# Designing an antibody Fv against a sulfur carrier protein

The target is the sulfur carrier subunit of molybdopterin synthase from Gammaproteobacteria. Its site combines nonpolar side chains on strands with a loop bearing histidine, serine and aspartate.

Target sequence: MKVKVVYLARLSEDIKKSEEYVDIKDGTKISGLYDFLGLGAYGYDIFAAQNAVHASFDSIIRDNDEIAFFPTITGG

Starting heavy (HC) and light (LC) variable domains: VH: EVQLVQSGAEVKKPGSSVKVSCKASGYDFDNIFIHWVRQAPGQGLEWIGEIFTIYDKANYNQKFKDRATLTVDKSTSTAYMELSSLRSEDTAVYYCARVDGKNPGSLALGIWGQGTLVTVSS VL: DIQMTQSPSSVSASVGDRVTITCKASQGIGNNLAWYQQKPGKSPKLLIYAAGNLASGVPSRFSDSGSGTDFTLTISSLQPEDFATYFCQQYLTPPWTFGGGTKVEIK

Folding the sequences together gives this model.
Amino acid sequence: MKVKVVYLARLSEDIKKSEEYVDIKDGTKISGLYDFLGLGAYGYDIFAAQNAVHASFDSIIRDNDEIAFFPTITGG
Amino acid sequence: EVQLVQSGAEVKKPGSSVKVSCKASGYDFDNIFIHWVRQAPGQGLEWIGEIFTIYDKANYNQKFKDRATLTVDKSTSTAYMELSSLRSEDTAVYYCARVDGKNPGSLALGIWGQGTLVTVSS
Amino acid sequence: DIQMTQSPSSVSASVGDRVTITCKASQGIGNNLAWYQQKPGKSPKLLIYAAGNLASGVPSRFSDSGSGTDFTLTISSLQPEDFATYFCQQYLTPPWTFGGGTKVEIK
Repeated sequence: MKVKVVYLARLSEDIKKSEEYVDIKDGTKISGLYDFLGLGAYGYDIFAAQNAVHASFDSIIRDNDEIAFFPTITGG
Repeated sequence: EVQLVQSGAEVKKPGSSVKVSCKASGYDFDNIFIHWVRQAPGQGLEWIGEIFTIYDKANYNQKFKDRATLTVDKSTSTAYMELSSLRSEDTAVYYCARVDGKNPGSLALGIWGQGTLVTVSS
Repeated sequence: DIQMTQSPSSVSASVGDRVTITCKASQGIGNNLAWYQQKPGKSPKLLIYAAGNLASGVPSRFSDSGSGTDFTLTISSLQPEDFATYFCQQYLTPPWTFGGGTKVEIK
């Protein structure tokens, strides 16, 4: 299935892209996309939006979804 | 320190509207979801909706879609929740909340405003 | 919508007791569940997320178990500061829904 990935804030700068399209296996969760893209390598905590809706990493991705990955600040 | 500070308590008549503010301090307001949750006296918690500040895009619980409006003012780092056509059953404490950055990949709400009591009575 | 059913609605217990609170989801949510503590007149405080992840500063006497539909919060040895109402919340599928709450009262 085809997925649009958007990188926000500092993540966009670190990965040197603002967006890309990827093909991924049907039934993939956001956590699986995160792993496929190697986003754990940047050393900070990352959150997701699915079609501009706040999303758990356990959410199932659907064909032609837009997944935005973004860091956010901590409460302390 | 990250904080969410809400506007003060309000007393409203049925049929009117209320607008509650939620000011963020201590962080960049452009990259977060602000959630709105209410709690009627002696009751549980009910999610109203969320707004993604970077897109200025709100998503609503269908129950509130026709009456709730979520907005942001990025220049003041403030989110707003407006609820129209108020009824007595809208009497509740209204909270804004967001994820703590320490709880990645979840929507668990680690940072809460102090709450705003809205009382609707004739 | 995913309904969250919480039981018991209240429990009366003594300091040092083990307290167990149950939360059931109307459909499978994996481990996408959070637990909150709320004291009278205060905002909810996050205790646990994603099955077993204690939020910062939460004492180890709090734990949870379960996955899918059946979840349990345990306070292994109740302390005076644990007198509060506890809520579960699912965060897999919008709208984000909460359990009805369990009030823990000290005898």

All structures and binding effects here come from computation, not laboratory measurement. Numbering is sequential along each chain. Binder residues carry HC or LC, and all others are the target's.

Initially, HC Phe33 and HC Phe52 meet the patch around Ala49 and Phe70, while HC His35 and HC Glu50 hydrogen-bond to His54. Each variant is made from the template, the best design so far, and compared with it.

## 1. HC D28I

Problem: Would HC D28I give a better binder?

Solution: No, the prediction is an equivalent binder. In CDR-H1, HC Asp28 only grazes Ile73. Isoleucine packs against it, and HC Ile32 gains contact with Thr72, but the added packing brings no evident benefit. The template stays.

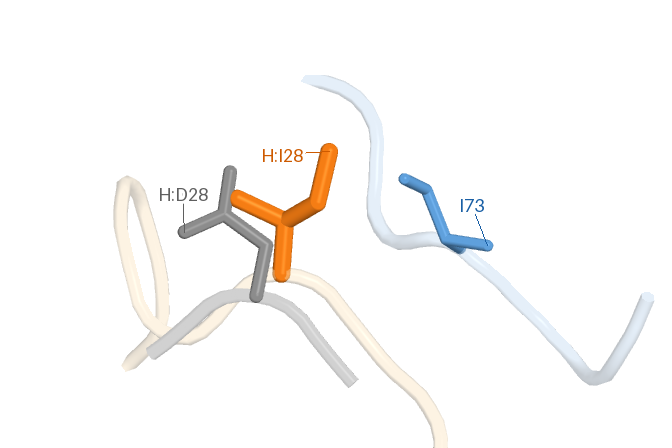
HC D28I beside Ile73, with the old side chain gray, the new one orange and the target blue. These views use one predicted model apiece and draw its polar contacts as dashes; some don't hold up in repeat predictions, and the text doesn't count them.

## 2. HC L107E

Problem: Would HC L107E count as affinity-maturing?

Solution: No, predicted affinity erodes sharply. HC Leu107 in CDR-H3 rests against His54, Ala55 and Ser56, whereas the glutamate variant cannot be placed reliably. Burying a charge here is probably costly.

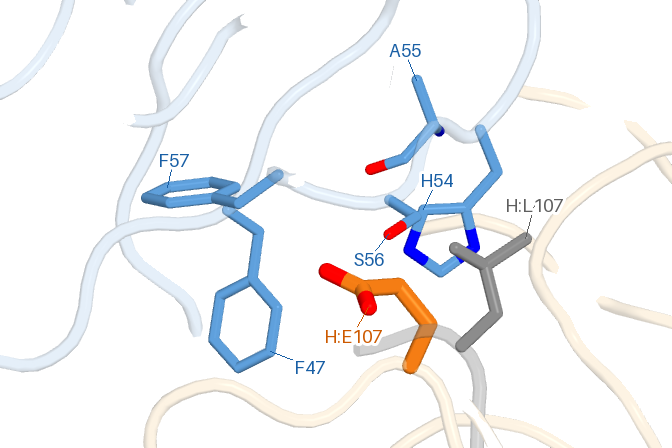
HC L107E with His54, Ala55 and Ser56.

## 3. HC and LC template with LC N31Y

Problem: Is LC N31Y deleterious to binding?

Solution: No, it is computed to be neutral. LC Asn31 in CDR-L1 brushes Asp58, and tyrosine finds no lasting contact, suggesting a peripheral position. The template is unchanged.

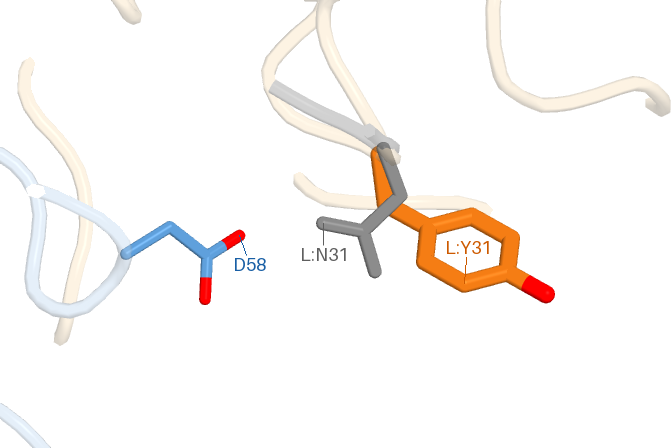
LC N31Y near Asp58.

## 4. HC Y55K

Problem: Would HC Y55K bind better than the template?

Solution: No, it is expected to bind about equally and is not kept. This CDR-H2 position trades packing on Ala52 for a glancing contact with Glu66. HC Asn31 gains contact with Ala9 and a hydrogen bond to the Pro71 backbone, and HC Ile32 meets Thr72. Gains and losses may cancel.

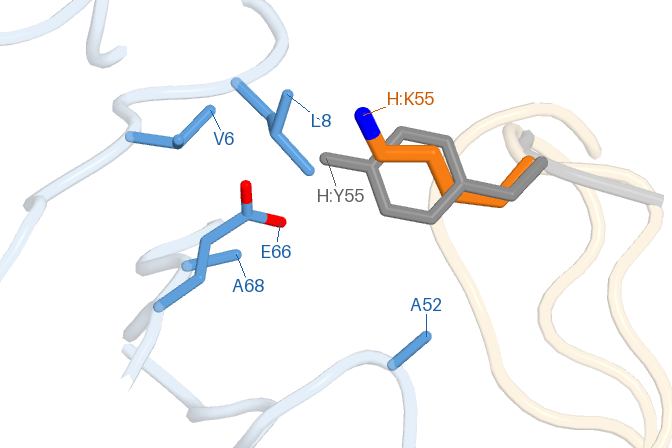
HC Y55K with Leu8, Ala52 and Glu66.

## 5. LC N32H

Problem: Would LC N32H mature affinity?

Solution: No, modelled affinity falls steeply. LC Asn32 in CDR-L1 hydrogen-bonds to Ser56 and Asp58. With histidine, no dependable binding arrangement emerges, perhaps because the larger ring cannot reproduce the amide's bonding geometry.

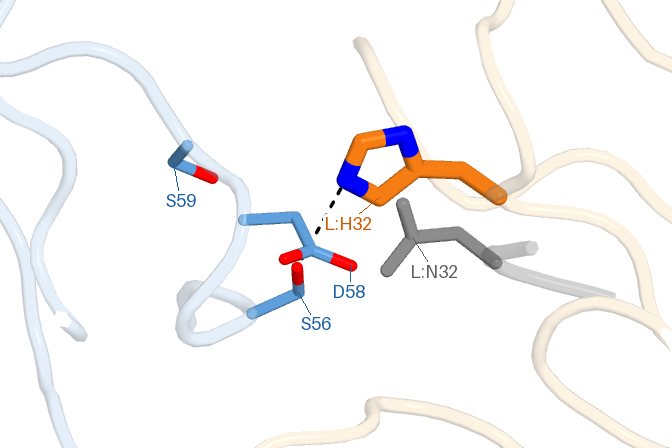
LC N32H with Ser56, Asp58 and Ser59.

## 6. HC N31V

Problem: Does HC N31V harm binding?

Solution: No, it is predicted to be advantageous. HC Asn31 in CDR-H1 only skims Ala9, Phe70, Pro71 and Thr72. Valine settles against Leu8 and Phe70, while HC Ile32 gains contact with Thr72. A compact nonpolar side chain likely suits this hydrophobic patch better than an amide. This variant becomes the template.

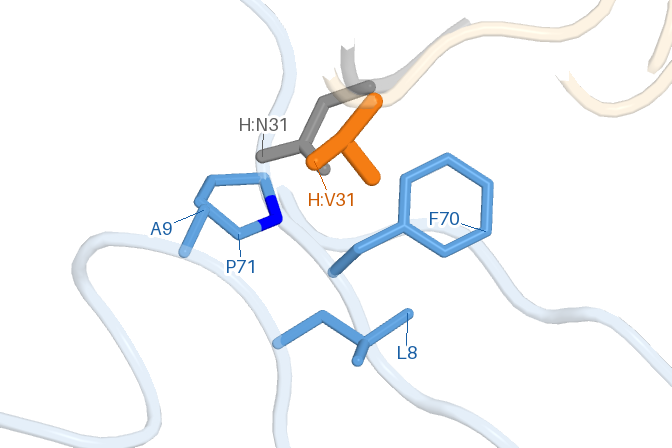
HC N31V with Leu8, Ala9, Phe70 and Pro71.

## 7. HC S106F

Problem: Would ordering HC S106F yield a better binder?

Solution: No, a worse binder is predicted. HC Ser106 in CDR-H3 grazes Phe47, and phenylalanine finds no steady partner. HC Gly26 gains a backbone hydrogen bond with Gly75, but HC Tyr27 and HC Arg98 release Ile73, and HC His35 loses its packing on His54. The added bulk may shift the wider interface.

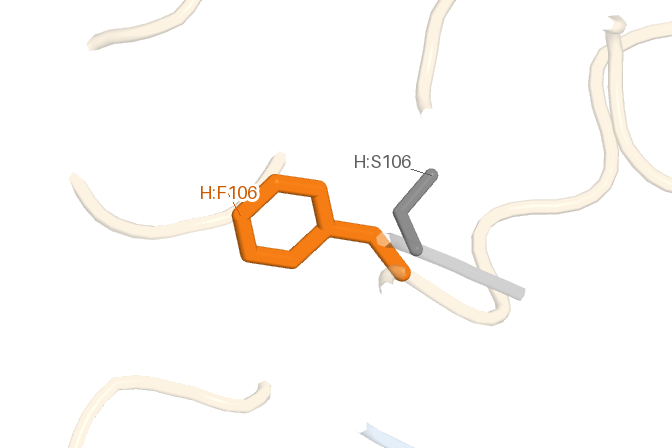
HC S106F, with no target residue close enough to draw.

## 8. LC N53H

Problem: Is LC N53H an affinity-maturing substitution?

Solution: No, computed affinity stays flat, and the template stands. Neither side chain at this CDR-L2 position engages the target consistently. Elsewhere, HC Val2 replaces HC Lys102 against Thr74.

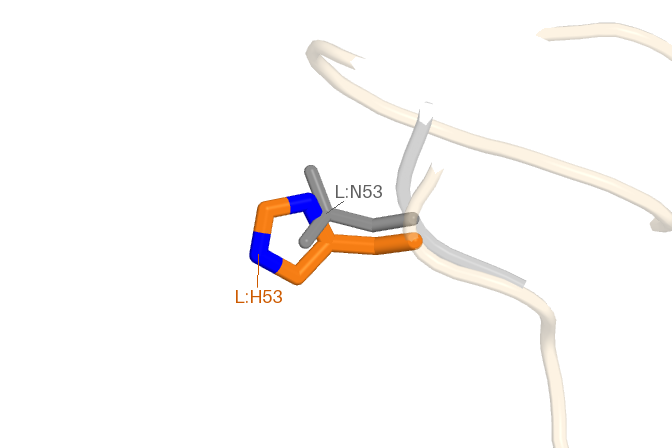
LC N53H, with no target residue within drawing range.

## 9. HC L107T

Problem: Is HC L107T detrimental to binding?

Solution: No, it is neutral in the prediction. Threonine keeps leucine's packing on His54 and Ala55, though not on Ser56. A smaller uncharged side chain apparently suffices, but the template retains leucine.

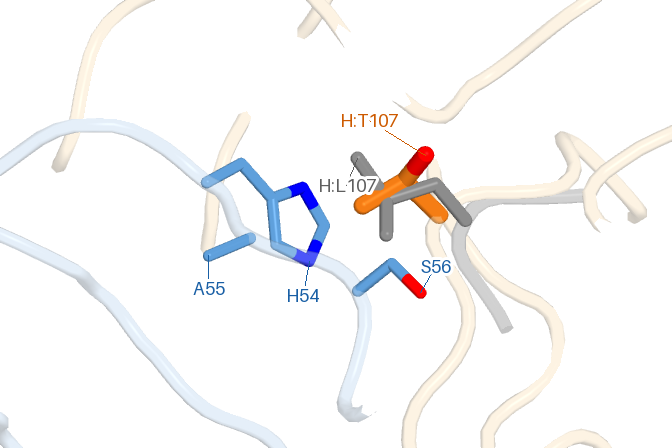
HC L107T with His54, Ala55 and Ser56.

## 10. HC E50V

Problem: Would HC E50V make a better binder?

Solution: No, the expected result is a far worse binder. HC Glu50 in CDR-H2 hydrogen-bonds to the His54 backbone, which a valine side chain cannot do. The variant's placement is uncertain, suggesting that this bond helps anchor the target loop.

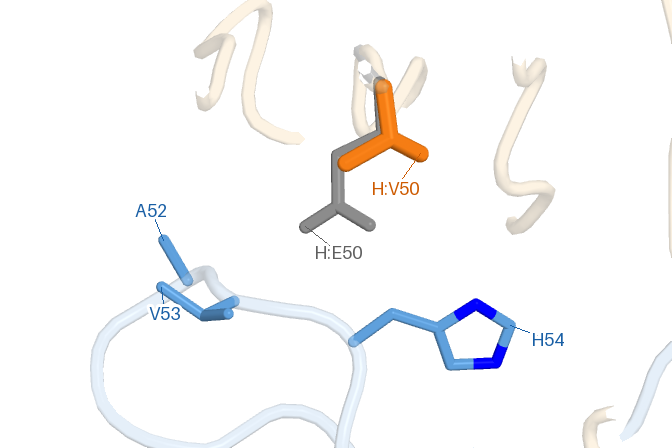
HC E50V laid onto the template's pose, with Ala52, Val53 and His54.

## 11. HC L107F

Problem: Would HC L107F be considered affinity-maturing?

Solution: No, it erodes predicted affinity. Although larger than leucine, phenylalanine makes only faint contact with His54, Ala55 and Ser56. Taken with glutamate and threonine, this suggests that the position prefers an uncharged side chain of modest size.

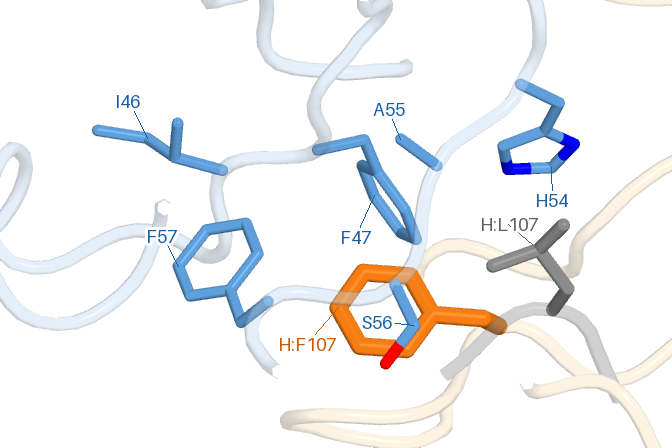
HC L107F with Phe47, His54, Ala55 and Ser56.

## 12. HC N59M

Problem: Is HC N59M deleterious?

Solution: No, its modelled effect on binding is neutral, and it is not adopted. At this CDR-H2 position, methionine preserves packing on Val53 but gives up asparagine's hydrogen bond to the Ala52 backbone. That bond seems dispensable.

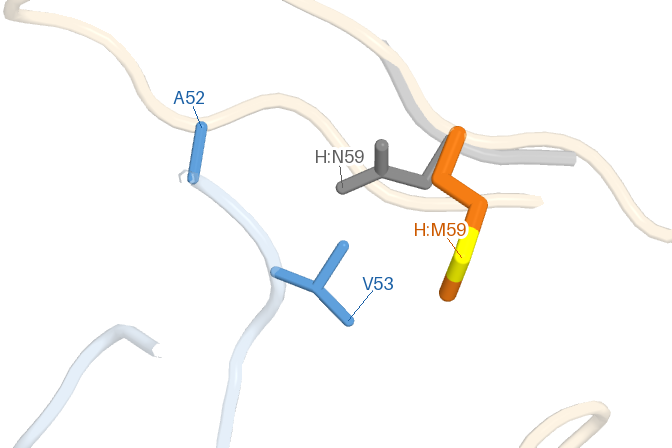
HC N59M with Ala52 and Val53.

## 13. HC N103L

Problem: Would HC N103L improve on the template?

Solution: No, it is predicted to bind equivalently, so the template stays. Leucine, like asparagine, hardly reaches Phe47 from this CDR-H3 position, and HC Ile32 loses contact with Thr72. Extra hydrophobicity seems to have little to work with here.

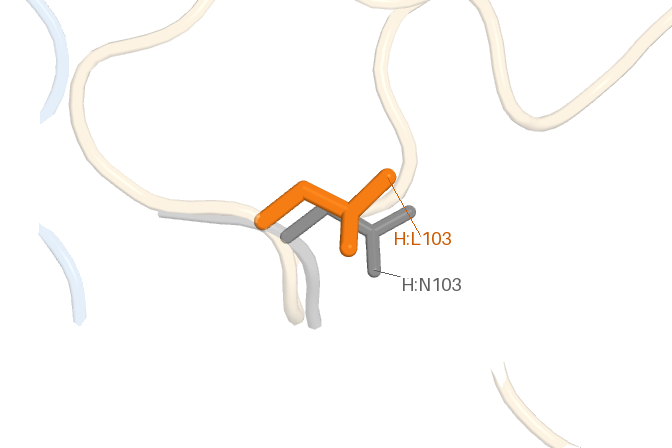
HC N103L, with no target residue near enough to show.

## 14. HC F33I

Problem: Does HC F33I mature affinity?

Solution: No, computed affinity drops greatly. HC Phe33 in CDR-H1 spans Ala49, Ala52, Val53, His54 and Phe70, whereas isoleucine retains only His54. HC Val31 shifts from Leu8 to Ala9 and HC Phe52 picks up Ala52, but HC Ile32 and HC His35 lose packing on Thr72 and His54, respectively. The broad ring probably fills space that isoleucine cannot.

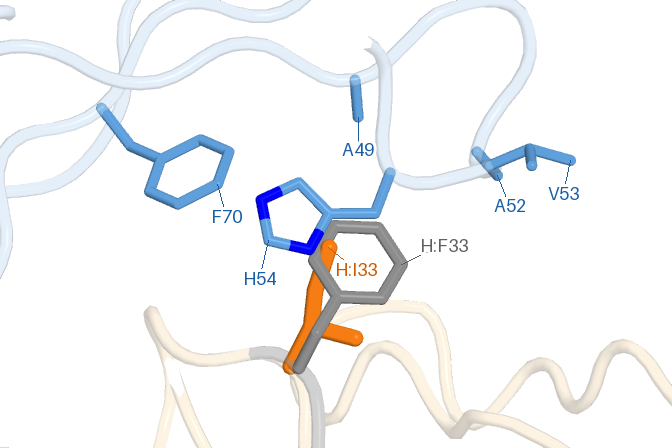
HC F33I with Ala49, Ala52, Val53, His54 and Phe70.

## 15. HC G101R

Problem: Does HC G101R impair binding?

Solution: Yes, it is predicted to be deleterious. HC Gly101 in CDR-H3 lightly touches Asp45, Phe47, Thr72 and Thr74. Arginine packs against both threonines, but HC Lys102 loses Thr74, and Ile73 loses its packing with HC Tyr27 and its backbone hydrogen bond with HC Arg98. The long side chain may displace the target's tail.

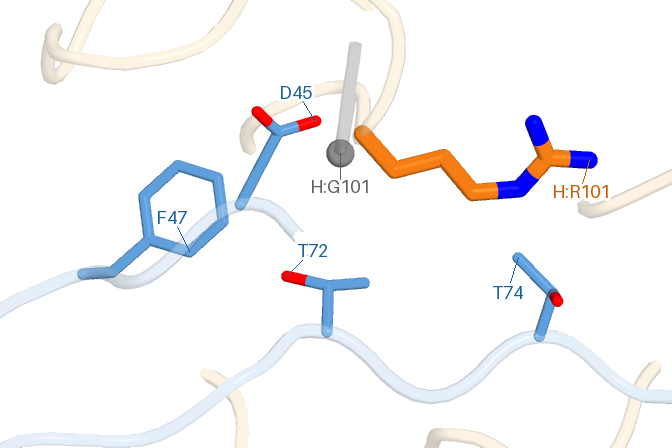
HC G101R with Asp45, Phe47, Thr72 and Thr74.

## 16. HC N103G

Problem: Would ordering HC N103G give a better binder?

Solution: Yes, a better binder is predicted. HC Asn103 merely brushes Phe47, while glycine hydrogen-bonds to Asp45 through its own backbone, although HC Val99 loses contact with Phe47. Since leucine makes no evident difference, glycine's backbone freedom is a plausible cause. This variant becomes the template.

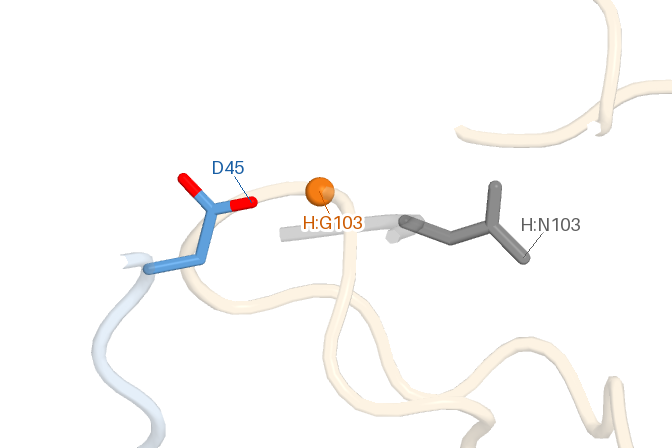
HC N103G near Asp45.

## 17. HC P104T

Problem: Would HC P104T qualify as affinity-maturing?

Solution: Yes, it raises modelled affinity. HC Pro104 in CDR-H3 simply rests on Asp45. Threonine packs against Tyr34, Asp45 and Phe57, hydrogen-bonds to Asp45 through both backbone and side chain, and bonds to the Ile46 backbone. It supplies a backbone NH and a hydroxyl that proline lacks, which likely explains the gain. The substitution joins the template.

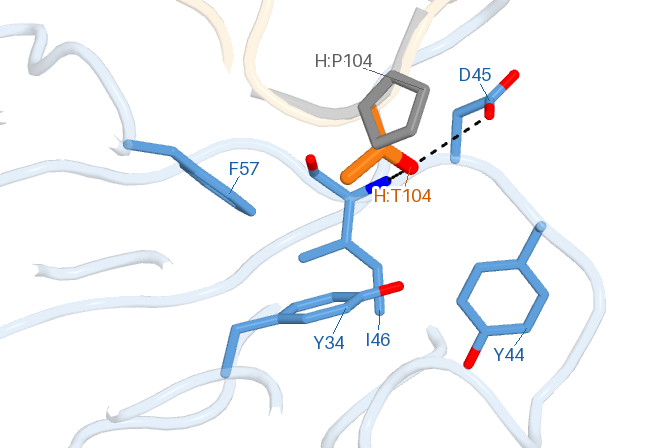
HC P104T with Tyr34, Asp45, Ile46 and Phe57.

## 18. HC G105R

Problem: Is HC G105R deleterious to binding?

Solution: Yes, the computed effect is harmful. HC Gly105 in CDR-H3 shares a backbone-to-backbone hydrogen bond with Ile46. Arginine loses it and leans on Phe57 instead. New packing of HC Val99 on Phe47 and HC Thr104 on Ile46 apparently fails to compensate.

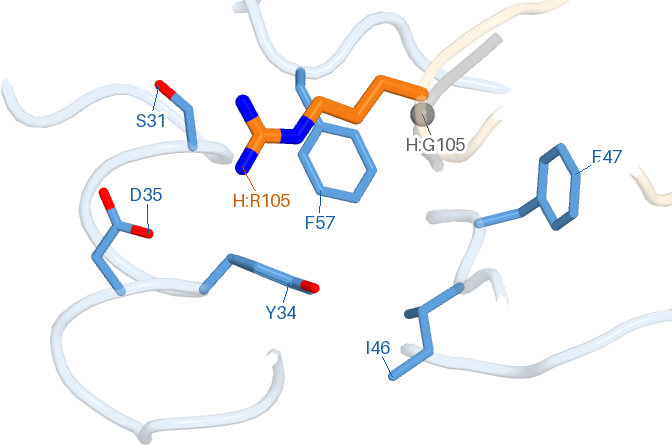
HC G105R with Tyr34, Ile46, Phe47 and Phe57.

## What the target wants from a binder

The best design carries HC N31V, HC N103G and HC P104T. It is predicted to bind far better than the start, with a confidently modelled interface.

Final sequences: VH: EVQLVQSGAEVKKPGSSVKVSCKASGYDFDVIFIHWVRQAPGQGLEWIGEIFTIYDKANYNQKFKDRATLTVDKSTSTAYMELSSLRSEDTAVYYCARVDGKGTGSLALGIWGQGTLVTVSS VL: DIQMTQSPSSVSASVGDRVTITCKASQGIGNNLAWYQQKPGKSPKLLIYAAGNLASGVPSRFSDSGSGTDFTLTISSLQPEDFATYFCQQYLTPPWTFGGGTKVEIK

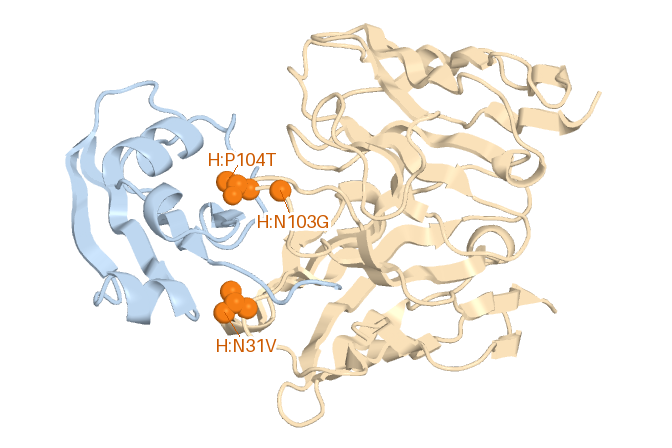
The final complex, with the target pale blue, the binder pale orange and the side chains changed by HC N31V, HC N103G and HC P104T as orange spheres.

The predictions favor nonpolar cover for the Leu8, Ala49 and Phe70 patch, with a compact valine at HC 31 and an aromatic ring at HC 33. Along the loop from His54 to Asp58, they favor the hydrogen-bonding side chains of HC Glu50 and LC Asn32, plus a modest uncharged residue, leucine or threonine, at HC 107. Near Asp45 and Ile46, they favor an accessible backbone and a small hydroxyl side chain, supplied by HC Gly103, HC Thr104 and HC Gly105.

They disfavor arginine at HC 101 or HC 105, phenylalanine at HC 106 or HC 107, and negative charge at HC 107. Substitutions tried at the apparent margins change little, and a new contact is best judged against those it displaces.